# Shaping a nanobody interface against a phospholipase D-like protein

The target is a phospholipase D-like domain-containing protein from Actinomycetes, and the sequence used here may represent a single domain of it.

Target sequence: MRRITTHGDGPTLLASDVVQSLFVSEILSPSEDVWLLSPWISDIPVIDNRAGAFTGMFPGMTVRTILLTDALIELAKRGSHVHVVVRPDPRNTKVADKLEAAVEAIEGIDVLEKKNLHEKALLTSRFHLHGSMNFTHYGREVNEEALVLETGTDNISRANLDYHERFGTR

Starting nanobody (VHH) sequence: EVQLVESGGGLVQPGGSLTLSCAASGSTSNILRMAWYRQAPGKKRELVAGIYTDGSTRYADSVKGRFTISRDNAKNSVYLQMNSLRAEDTAVYYCAVKIYGEPNFTHWGQGTLVTVSS

Here is the predicted structure of the unmutated complex.
């Protein structure tokens, strides 16, 4: 278990360097299931492609920055079942609409809306990145965000079963 | 099983108004969200407006200030008031529902045509 502490505005899941490494790793070796839980979600940059190092990973894209939704869609194209869980809130509209539009062309993306979702997490078969809920970006005790990176197989398996039970579709 | 029936489409002049209606029937107790989508010829289907059971709403940027979505929970109906219509609003309009526990929108009506033309 590794602890990562970040500071930022709004629903920040991850430090940028850790997020990039995790997404690149997943795209190279896609997990069967990828879970992204966030009460609020925006289409944040997740991979810096300004030097062109990742262009081959995203066919048909000539982009300097790879956004969260683009990475999730690429994982689905490569065979992952991508589960995105957000609150039913208008602030999530742009991300939800982009992912739901992709479902018409590809399988493997589910966008679920759950009331009272408080969790921030990214779960794959290799890691569980999760954070403290109810923290904000202002005030020391409310502006501090702790991220936990777990790589233990038992912990990952338990989290995967928990998410399927709580958020899985039939 | 949910069944959706749209009505209210038609021909209207630019600057005019129309109200679309959609009635949901069948197994309606688990409806989380109702929405209007539209599809113009040769284009992908796009969200126009959505409304949750608590009354909160969302709109596409292209229709904000001109369109208003509302719902009648007792009748399981949703309405789209379309004002200041433009030629680019010409499309088939679809009612859609999202059911609690289901991913994505999986229940759609047959659509109602709106034509905005001089």
């Amino acid at each position: 278990m590794r602890r990562i502490t970040t500071h930022g505005d709004g629903p920040t899941l991850l430090a940028s360097d850790v997020v990039q490494s995790l997404f690149v790793s997943e795209i190279l070796s896609p997990s069967e299931d990828v879970w992204l839980l966030s009460p609020w979600i925006s289409d944040i940059p997740v991979i810096d492609n300004r030097a062109g190092a990742f262009t081959g990973m995203f066919p048909g894209m000539t982009v300097r920055t790879i956004l969260l939704t683009d990475a999730l869609i690429e994982l689905a194209k490569r065979g992952s079942h991508v589960h995105v869980v957000v609150r039913p809130d208008p602030r999530n509209t742009k991300v939800a609409d982009k992912l739901e539009a992709a479902v018409e062309a590809i399988e493997g993306i589910d966008v679920l809306e759950k009331k009272n979702l408080h969790e921030k997490a990214l779960l794959t078969s290799r890691f569980h990145l999760h954070g403290s809920m109810n923290f904000t970006h202002y005030g020391r005790e409310v502006n501090e965000e702790a991220l936990v990176l777990e790589t233990g197989t038992d912990n990952i398996s338990r989290a995967n079963l928990d998410y399927h039970e709580r958020f899985g579709t039939r | 099983e949910v069944q959706l029936v749209e009505s209210g489409g038609g021909l209207v002049q630019p600057g005019g108004s129309l109200t679309l209606s959609c009635a949901a029937s069948g197994s309606t107790s688990n409806i989380l969200r109702m929405a209007w989508y539209r599809q113009a010829p040769g284009k992908k289907r796009e969200l126009v407006a959505g409304i949750y059971t608590d009354g909160s709403t969302r709109y596409a940027d292209s229709v904000k200030g001109r369109f208003t979505i509302s719902r009648d929970n007792a009748k399981n109906s949703v309405y789209l008031q379309m004002n200041s219509l433009r030629a680019e609003d010409t499309a088939v309009y679809y009612c859609a529902v999202k059911i609690y526990g289901e991913p994505n929108f999986t229940h759609w009506g047959q659509g109602t045509l709106v034509t905005v033309s001089s």

The site on the target spans helical residues (P90, T93, A96, D97, E100, V103), a strand running from I109 to K114, and loop residues P88, D89, K115, G168 and T169. Both chains are numbered sequentially, without an antibody numbering scheme. All structures and binding effects described here are computed, and none has been measured.

Each step makes one or two swaps in the binder and compares the result with the baseline, the best design so far.

## The three binding loops

Step 1 places N104P in CDR3, and the swap is predicted to diminish binding. Neither the starting design nor this variant can be placed reliably on the target, so no particular contact accounts for the difference. In general, proline restricts a loop and removes a backbone hydrogen-bond donor.

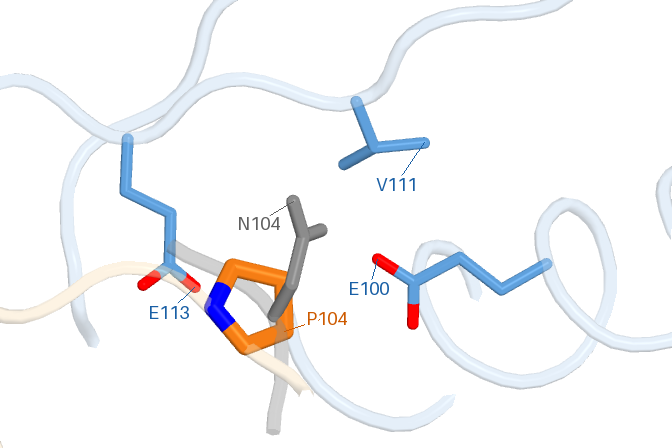
N104P near target E100, V111 and E113, with the old binder laid onto the new pose, the old side chain in gray, the new one in orange and target residues in blue. The close-ups each come from a single predicted structure, whose polar contacts are dashed; some don't hold up in repeat predictions, and the text doesn't count them.

Step 2, L32K in CDR1, comes out behind in the prediction. A branched hydrophobic side chain gives way to a flexible, positively charged one, but the binder's position is too uncertain to show why this matters.

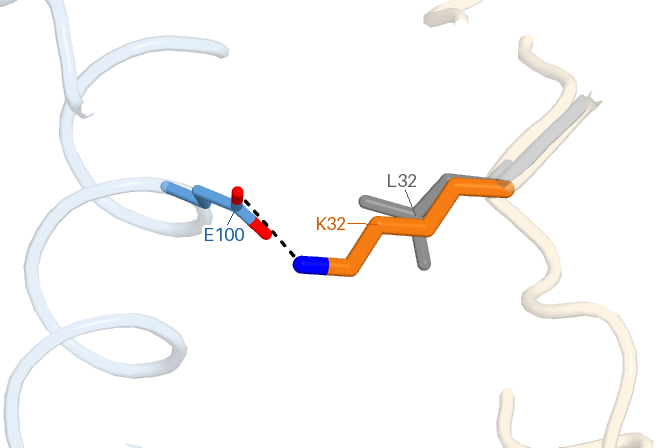
L32K and target E100, with the old binder overlaid on the new pose.

Step 3 combines CDR2 and CDR3 swaps as Y52E/N104M and gives a poorer predicted binder. An aromatic ring becomes an acid, and a polar amide becomes a nonpolar chain. With two changes and no dependable pose, the cost cannot be divided between them.

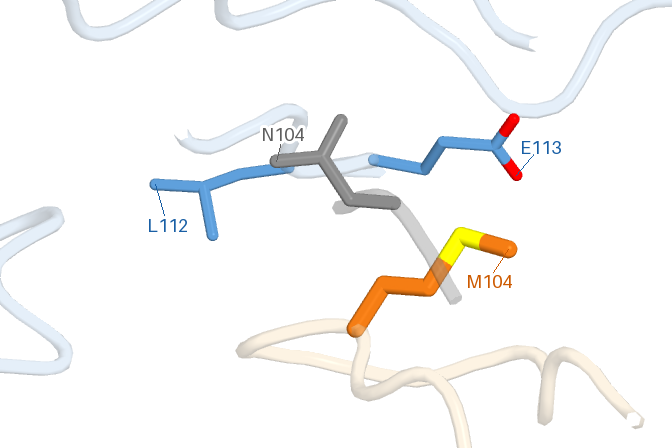
N104M beside target L112 and E113, with the old binder overlaid on the new pose.

In step 4, K98R in CDR3 is predicted to be deleterious. Arginine keeps the positive charge but spreads it over a larger, flat group. Shape may therefore matter here, although the unsettled model cannot confirm this.

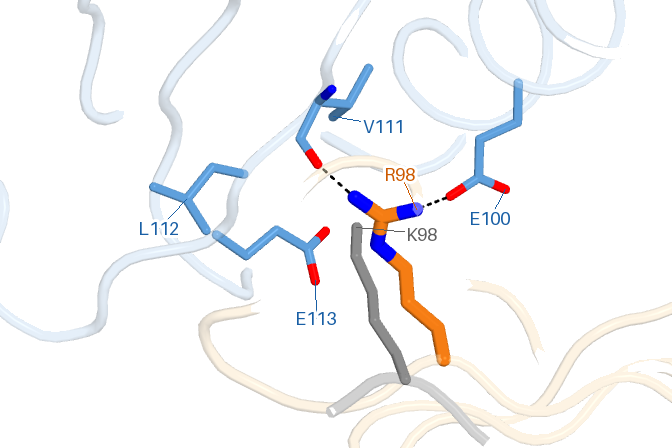
K98R with target E100, V111, L112 and E113.

Step 5, R33T/N104S, is inferior by the score. It removes a positive charge from CDR1 and shortens a polar side chain in CDR3. The binding geometry is again unresolved, and the outcome applies only to the pair.

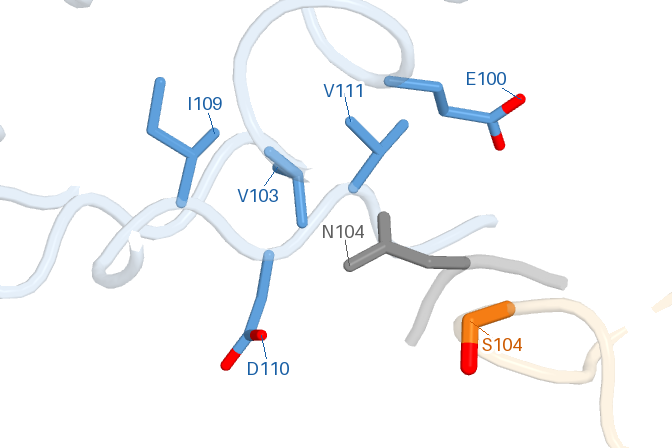
N104S among target E100, V103, I109, D110 and V111.

Step 6 tests N104R, which is predicted to diminish binding. Added positive charge might seem suited to a site with several acidic residues, yet it produces no well-defined complex here.

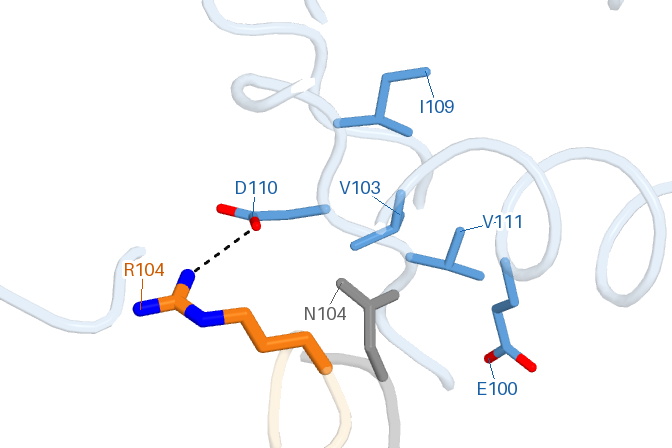
N104R near target E100, V103, I109, D110 and V111.

Step 7 makes the CDR3 swap P103I and comes out behind in the prediction. Losing the proline ring may loosen the loop, but there are no trustworthy contacts against which to check that idea.

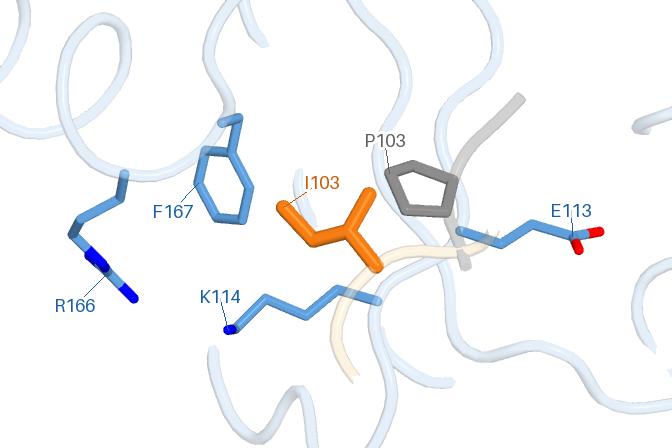
P103I with target E113, K114, R166 and F167, the old binder superimposed on the new pose.

With N104F, step 8 yields a poorer predicted binder. Phenylalanine offers a broad nonpolar surface in place of the amide's hydrogen-bonding groups, and the binder's placement remains in doubt.

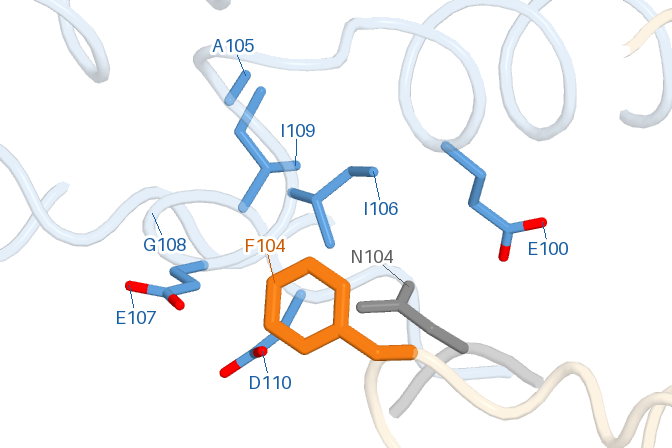
N104F alongside target E100 and the segment from A105 to D110.

Step 9 takes N104M alone, and it is predicted to be deleterious. The pose is still too uncertain to supply a reason. Proline, arginine, phenylalanine and methionine all rank below asparagine as single swaps, which suggests a preference for its small, neutral amide. The starting design remains the baseline.

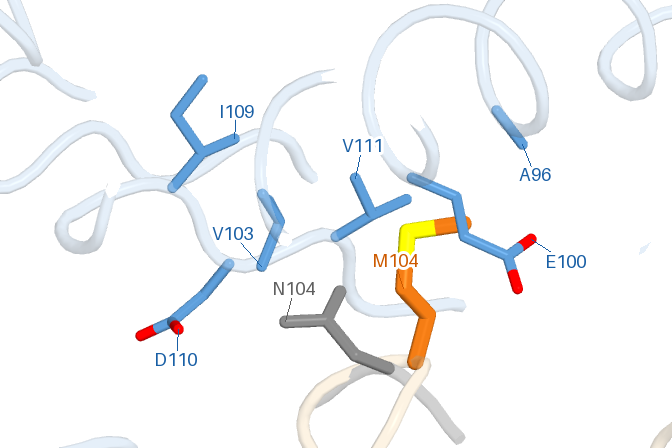
N104M among target A96, E100, V103, I109, D110 and V111.

## Position 100 of CDR3

Step 10 introduces Y100E, which is predicted to boost binding greatly. The tyrosine design has no reliable placement, whereas the variant settles into a defined pose. Binder E100 lies against target K114 and K115 and forms a hydrogen bond to the backbone of K115. A flexible acid plausibly suits these two lysines better than a bulky aromatic ring does. Y100E enters the baseline.

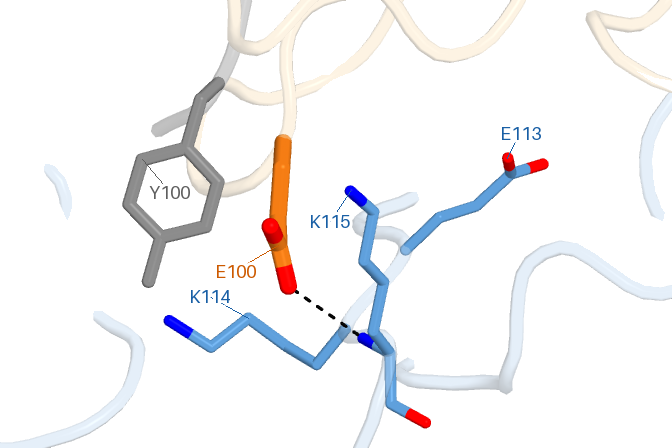
Binder Y100E beside target E113, K114 and K115.

Step 11 changes the same binder residue with E100W, and the result is far inferior by the score. The defined pose disappears, and the contacts with target K114 and K115 can no longer be assigned. Both tyrosine and tryptophan trail glutamate by a wide margin, supporting the inference that aromatic bulk cannot replace the acid. The baseline keeps glutamate.

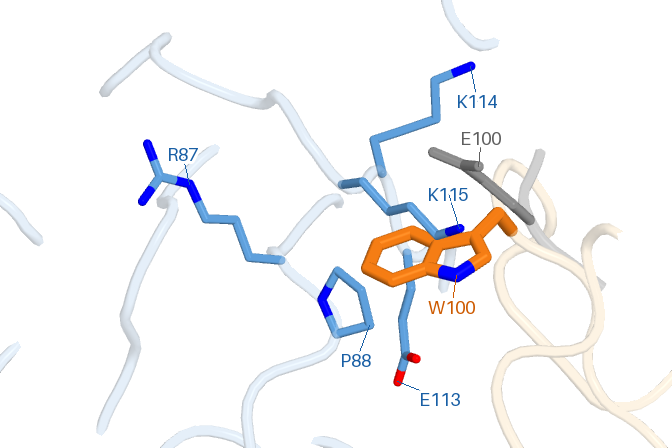
Binder E100W with target R87, P88, E113, K114 and K115, the variant laid onto the earlier design's pose.

## Around the target helix

Step 12, R33T/T106R, comes out ahead in the prediction. Before the swap, binder R33 forms salt bridges with target D97, E100 and E113. The smaller T33 instead makes a hydrogen bond to target E113. Binder position 106, in CDR3, has no persistent target contact as either threonine or arginine.

Other contacts shift as well. Binder Y52 gains a hydrogen bond to target T93, and binder R58 gains a salt bridge with target E100, while binder K98 loses its hydrogen bond to the backbone of target V111. A smaller residue at 33 may let CDR2 sit better against the helix, but neither swap is tested alone. R33T also belongs to the unfavorable pair in step 5, so its partner swap or the background evidently matters. Both R33T and T106R are carried forward.

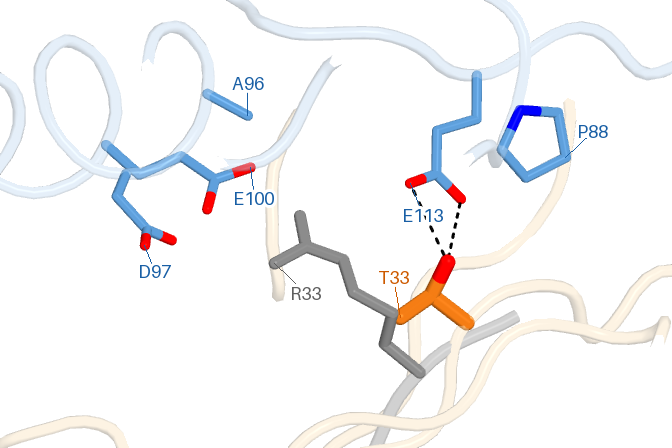
R33T with target P88, A96, D97, E100 and E113.

Step 13 alters CDR2 with Y52S/S56M and gives a much poorer predicted binder. In the baseline, binder Y52 rests against target P88, D89 and P90 and hydrogen-bonds to T93. Serine maintains none of these contacts. Binder position 56 touches target P90 as either serine or methionine. Loss of the tyrosine is the likelier cause, since aromatic rings fit well against prolines, though the double swap does not prove it. Neither change is kept.

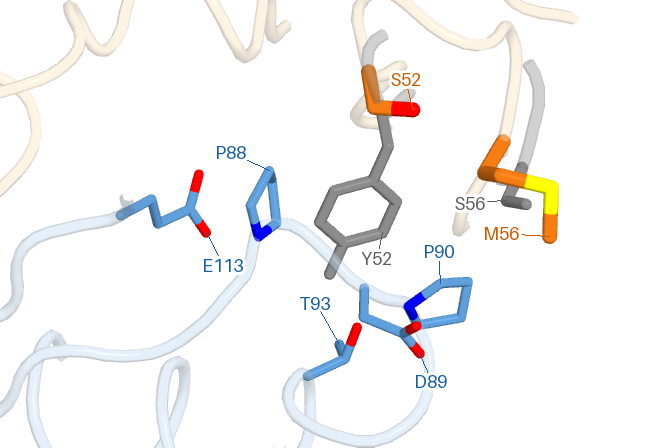
Y52S/S56M near target P88, D89, P90, T93 and E113.

In step 14, R58S in CDR2 is predicted to be beneficial. Binder R58 touches target T93 and forms salt bridges with target D97 and E100. Serine gives up those bridges, stays against T93 and adds a hydrogen bond to it. Binder framework residue L47 now meets target D97, and binder N104 meets target E100, while binder E100 loses its packing against target K114.

One reading is that removing a long side chain lets neighboring residues fit the helix more closely. Exposed salt bridges can also be worth less than they appear, because charged groups must shed water to form them. R58S joins the baseline.

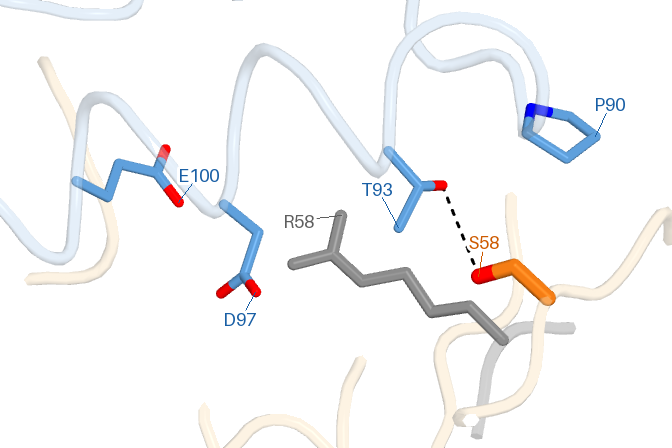
R58S with target P90, T93, D97 and E100.

## CDR3 along the target strand

Step 15, N104D, is predicted to diminish binding. Binder N104 lies against target E100 and hydrogen-bonds to the backbone of target I109 and V111, while its own backbone pairs with that of V111. Aspartate retains the packing and the V111 bonds but loses the bond to I109. It also puts negative charge near target E100 and D110, and elsewhere binder D54 comes close to the similarly charged target D89.

The two side chains are nearly the same shape, but only the amide normally donates hydrogen bonds. A lost donor and added repulsion are thus a reasonable explanation, consistent with the earlier preference for asparagine. N104 stays.

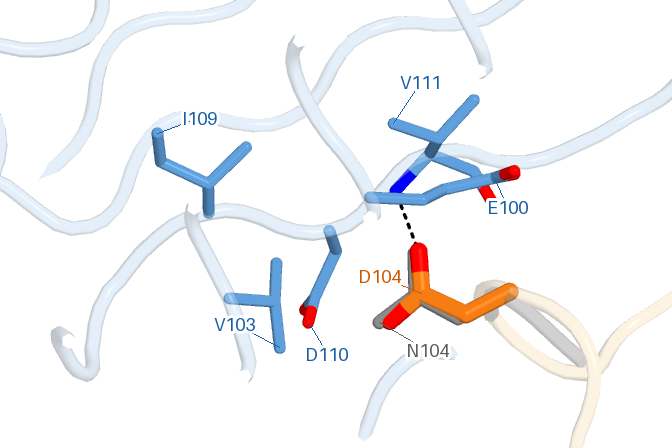
N104D among target E100, V103, I109, D110 and V111.

Step 16 applies E100D/P103I to the binder and comes out far behind in the prediction. In the current baseline, binder E100 forms a salt bridge with target K114, and aspartate does too. Isoleucine at 103 likewise touches the same target residues as proline: D110, L112 and T169. The differences lie elsewhere, as binder N104 loses its hydrogen bond to the backbone of target I109 and binder D54 approaches target D89.

These contacts do not fully explain so large a drop. A shorter acid and a less constrained backbone may shift the loop along the strand. P103I is also unfavorable in step 7, but on a different background, so its share here is unknown. The baseline is unchanged.

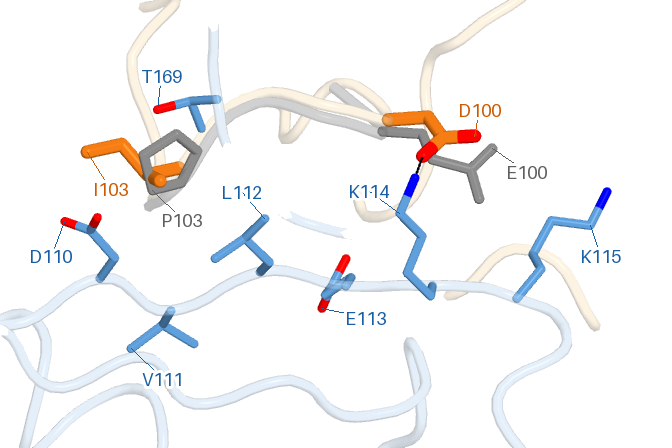
Binder E100D/P103I beside target residues D110 to K115 and T169.

## CDR2 beside target T93

Step 17, S58H, is predicted to be neutral. Histidine remains in contact with target T93 but lacks serine's hydrogen bond to it. That bond therefore seems dispensable, or the ring's packing may make up for it. The position appears to tolerate more bulk than serine, so arginine's disadvantage may lie in its reach or its charge. The baseline retains S58.

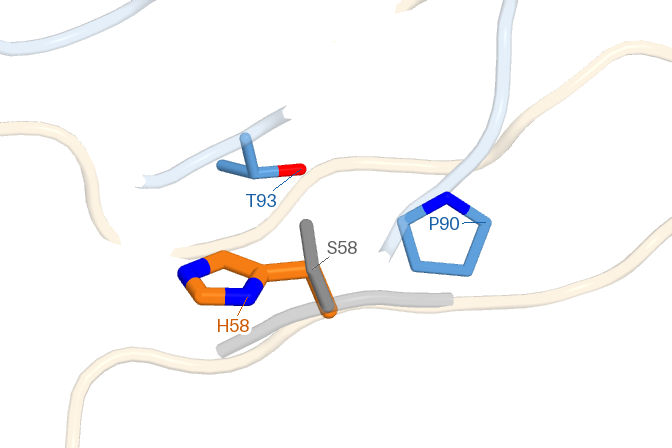
S58H with target P90 and T93.

## The whole interface

The best design overall is the one from step 14, which carries R33T/R58S/Y100E/T106R. It is a far better predicted binder than the starting design, and its interface is modelled with confidence.

Final sequence: EVQLVESGGGLVQPGGSLTLSCAASGSTSNILTMAWYRQAPGKKRELVAGIYTDGSTSYADSVKGRFTISRDNAKNSVYLQMNSLRAEDTAVYYCAVKIEGEPNFRHWGQGTLVTVSS

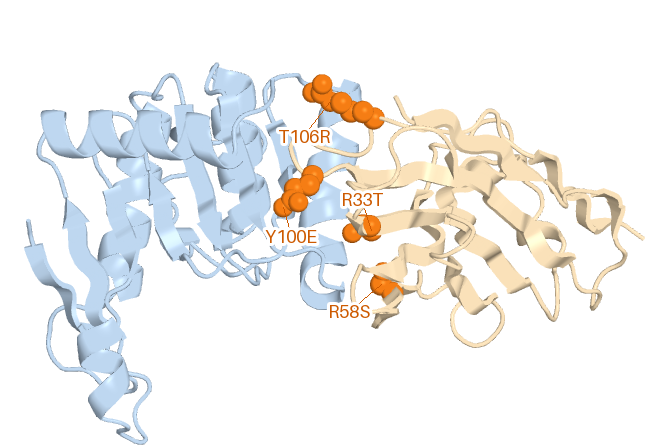
The whole final complex, with the target in pale blue, the binder in pale orange and the side chains that differ from the start as orange spheres.

Along the target strand, the predictions favor a CDR3 that combines matched charges with backbone hydrogen bonds. Binder E100 pairs with target K114, and glutamate here gives the largest predicted gain of any single swap. Binder K98 bridges target E100 and E113, while the neutral amide of binder N104 engages the backbone of target I109 and V111. Binder P103 covers target D110, L112 and T169, and binder F105, which is never varied, rests against target E100.

In CDR1, the favored arrangement has hydrophobic L32 against target E113 and K115, with the small, polar T33 bonded to E113. In CDR2, it has aromatic Y52 across target P88 to P90, S56 beside target P90, and serine or histidine at 58 against target T93. Framework L47 adds contact with target D97.

The predictions disfavor large aromatics at binder position 100, an acid or a bulky residue at 104, lysine at 32, and arginine at 58 or 98. Every variant that replaces binder Y52 or P103 also falls behind, though mostly in paired swaps. Although the site is largely acidic, the predictions favor close fit and a few well-placed charges over simply adding salt bridges.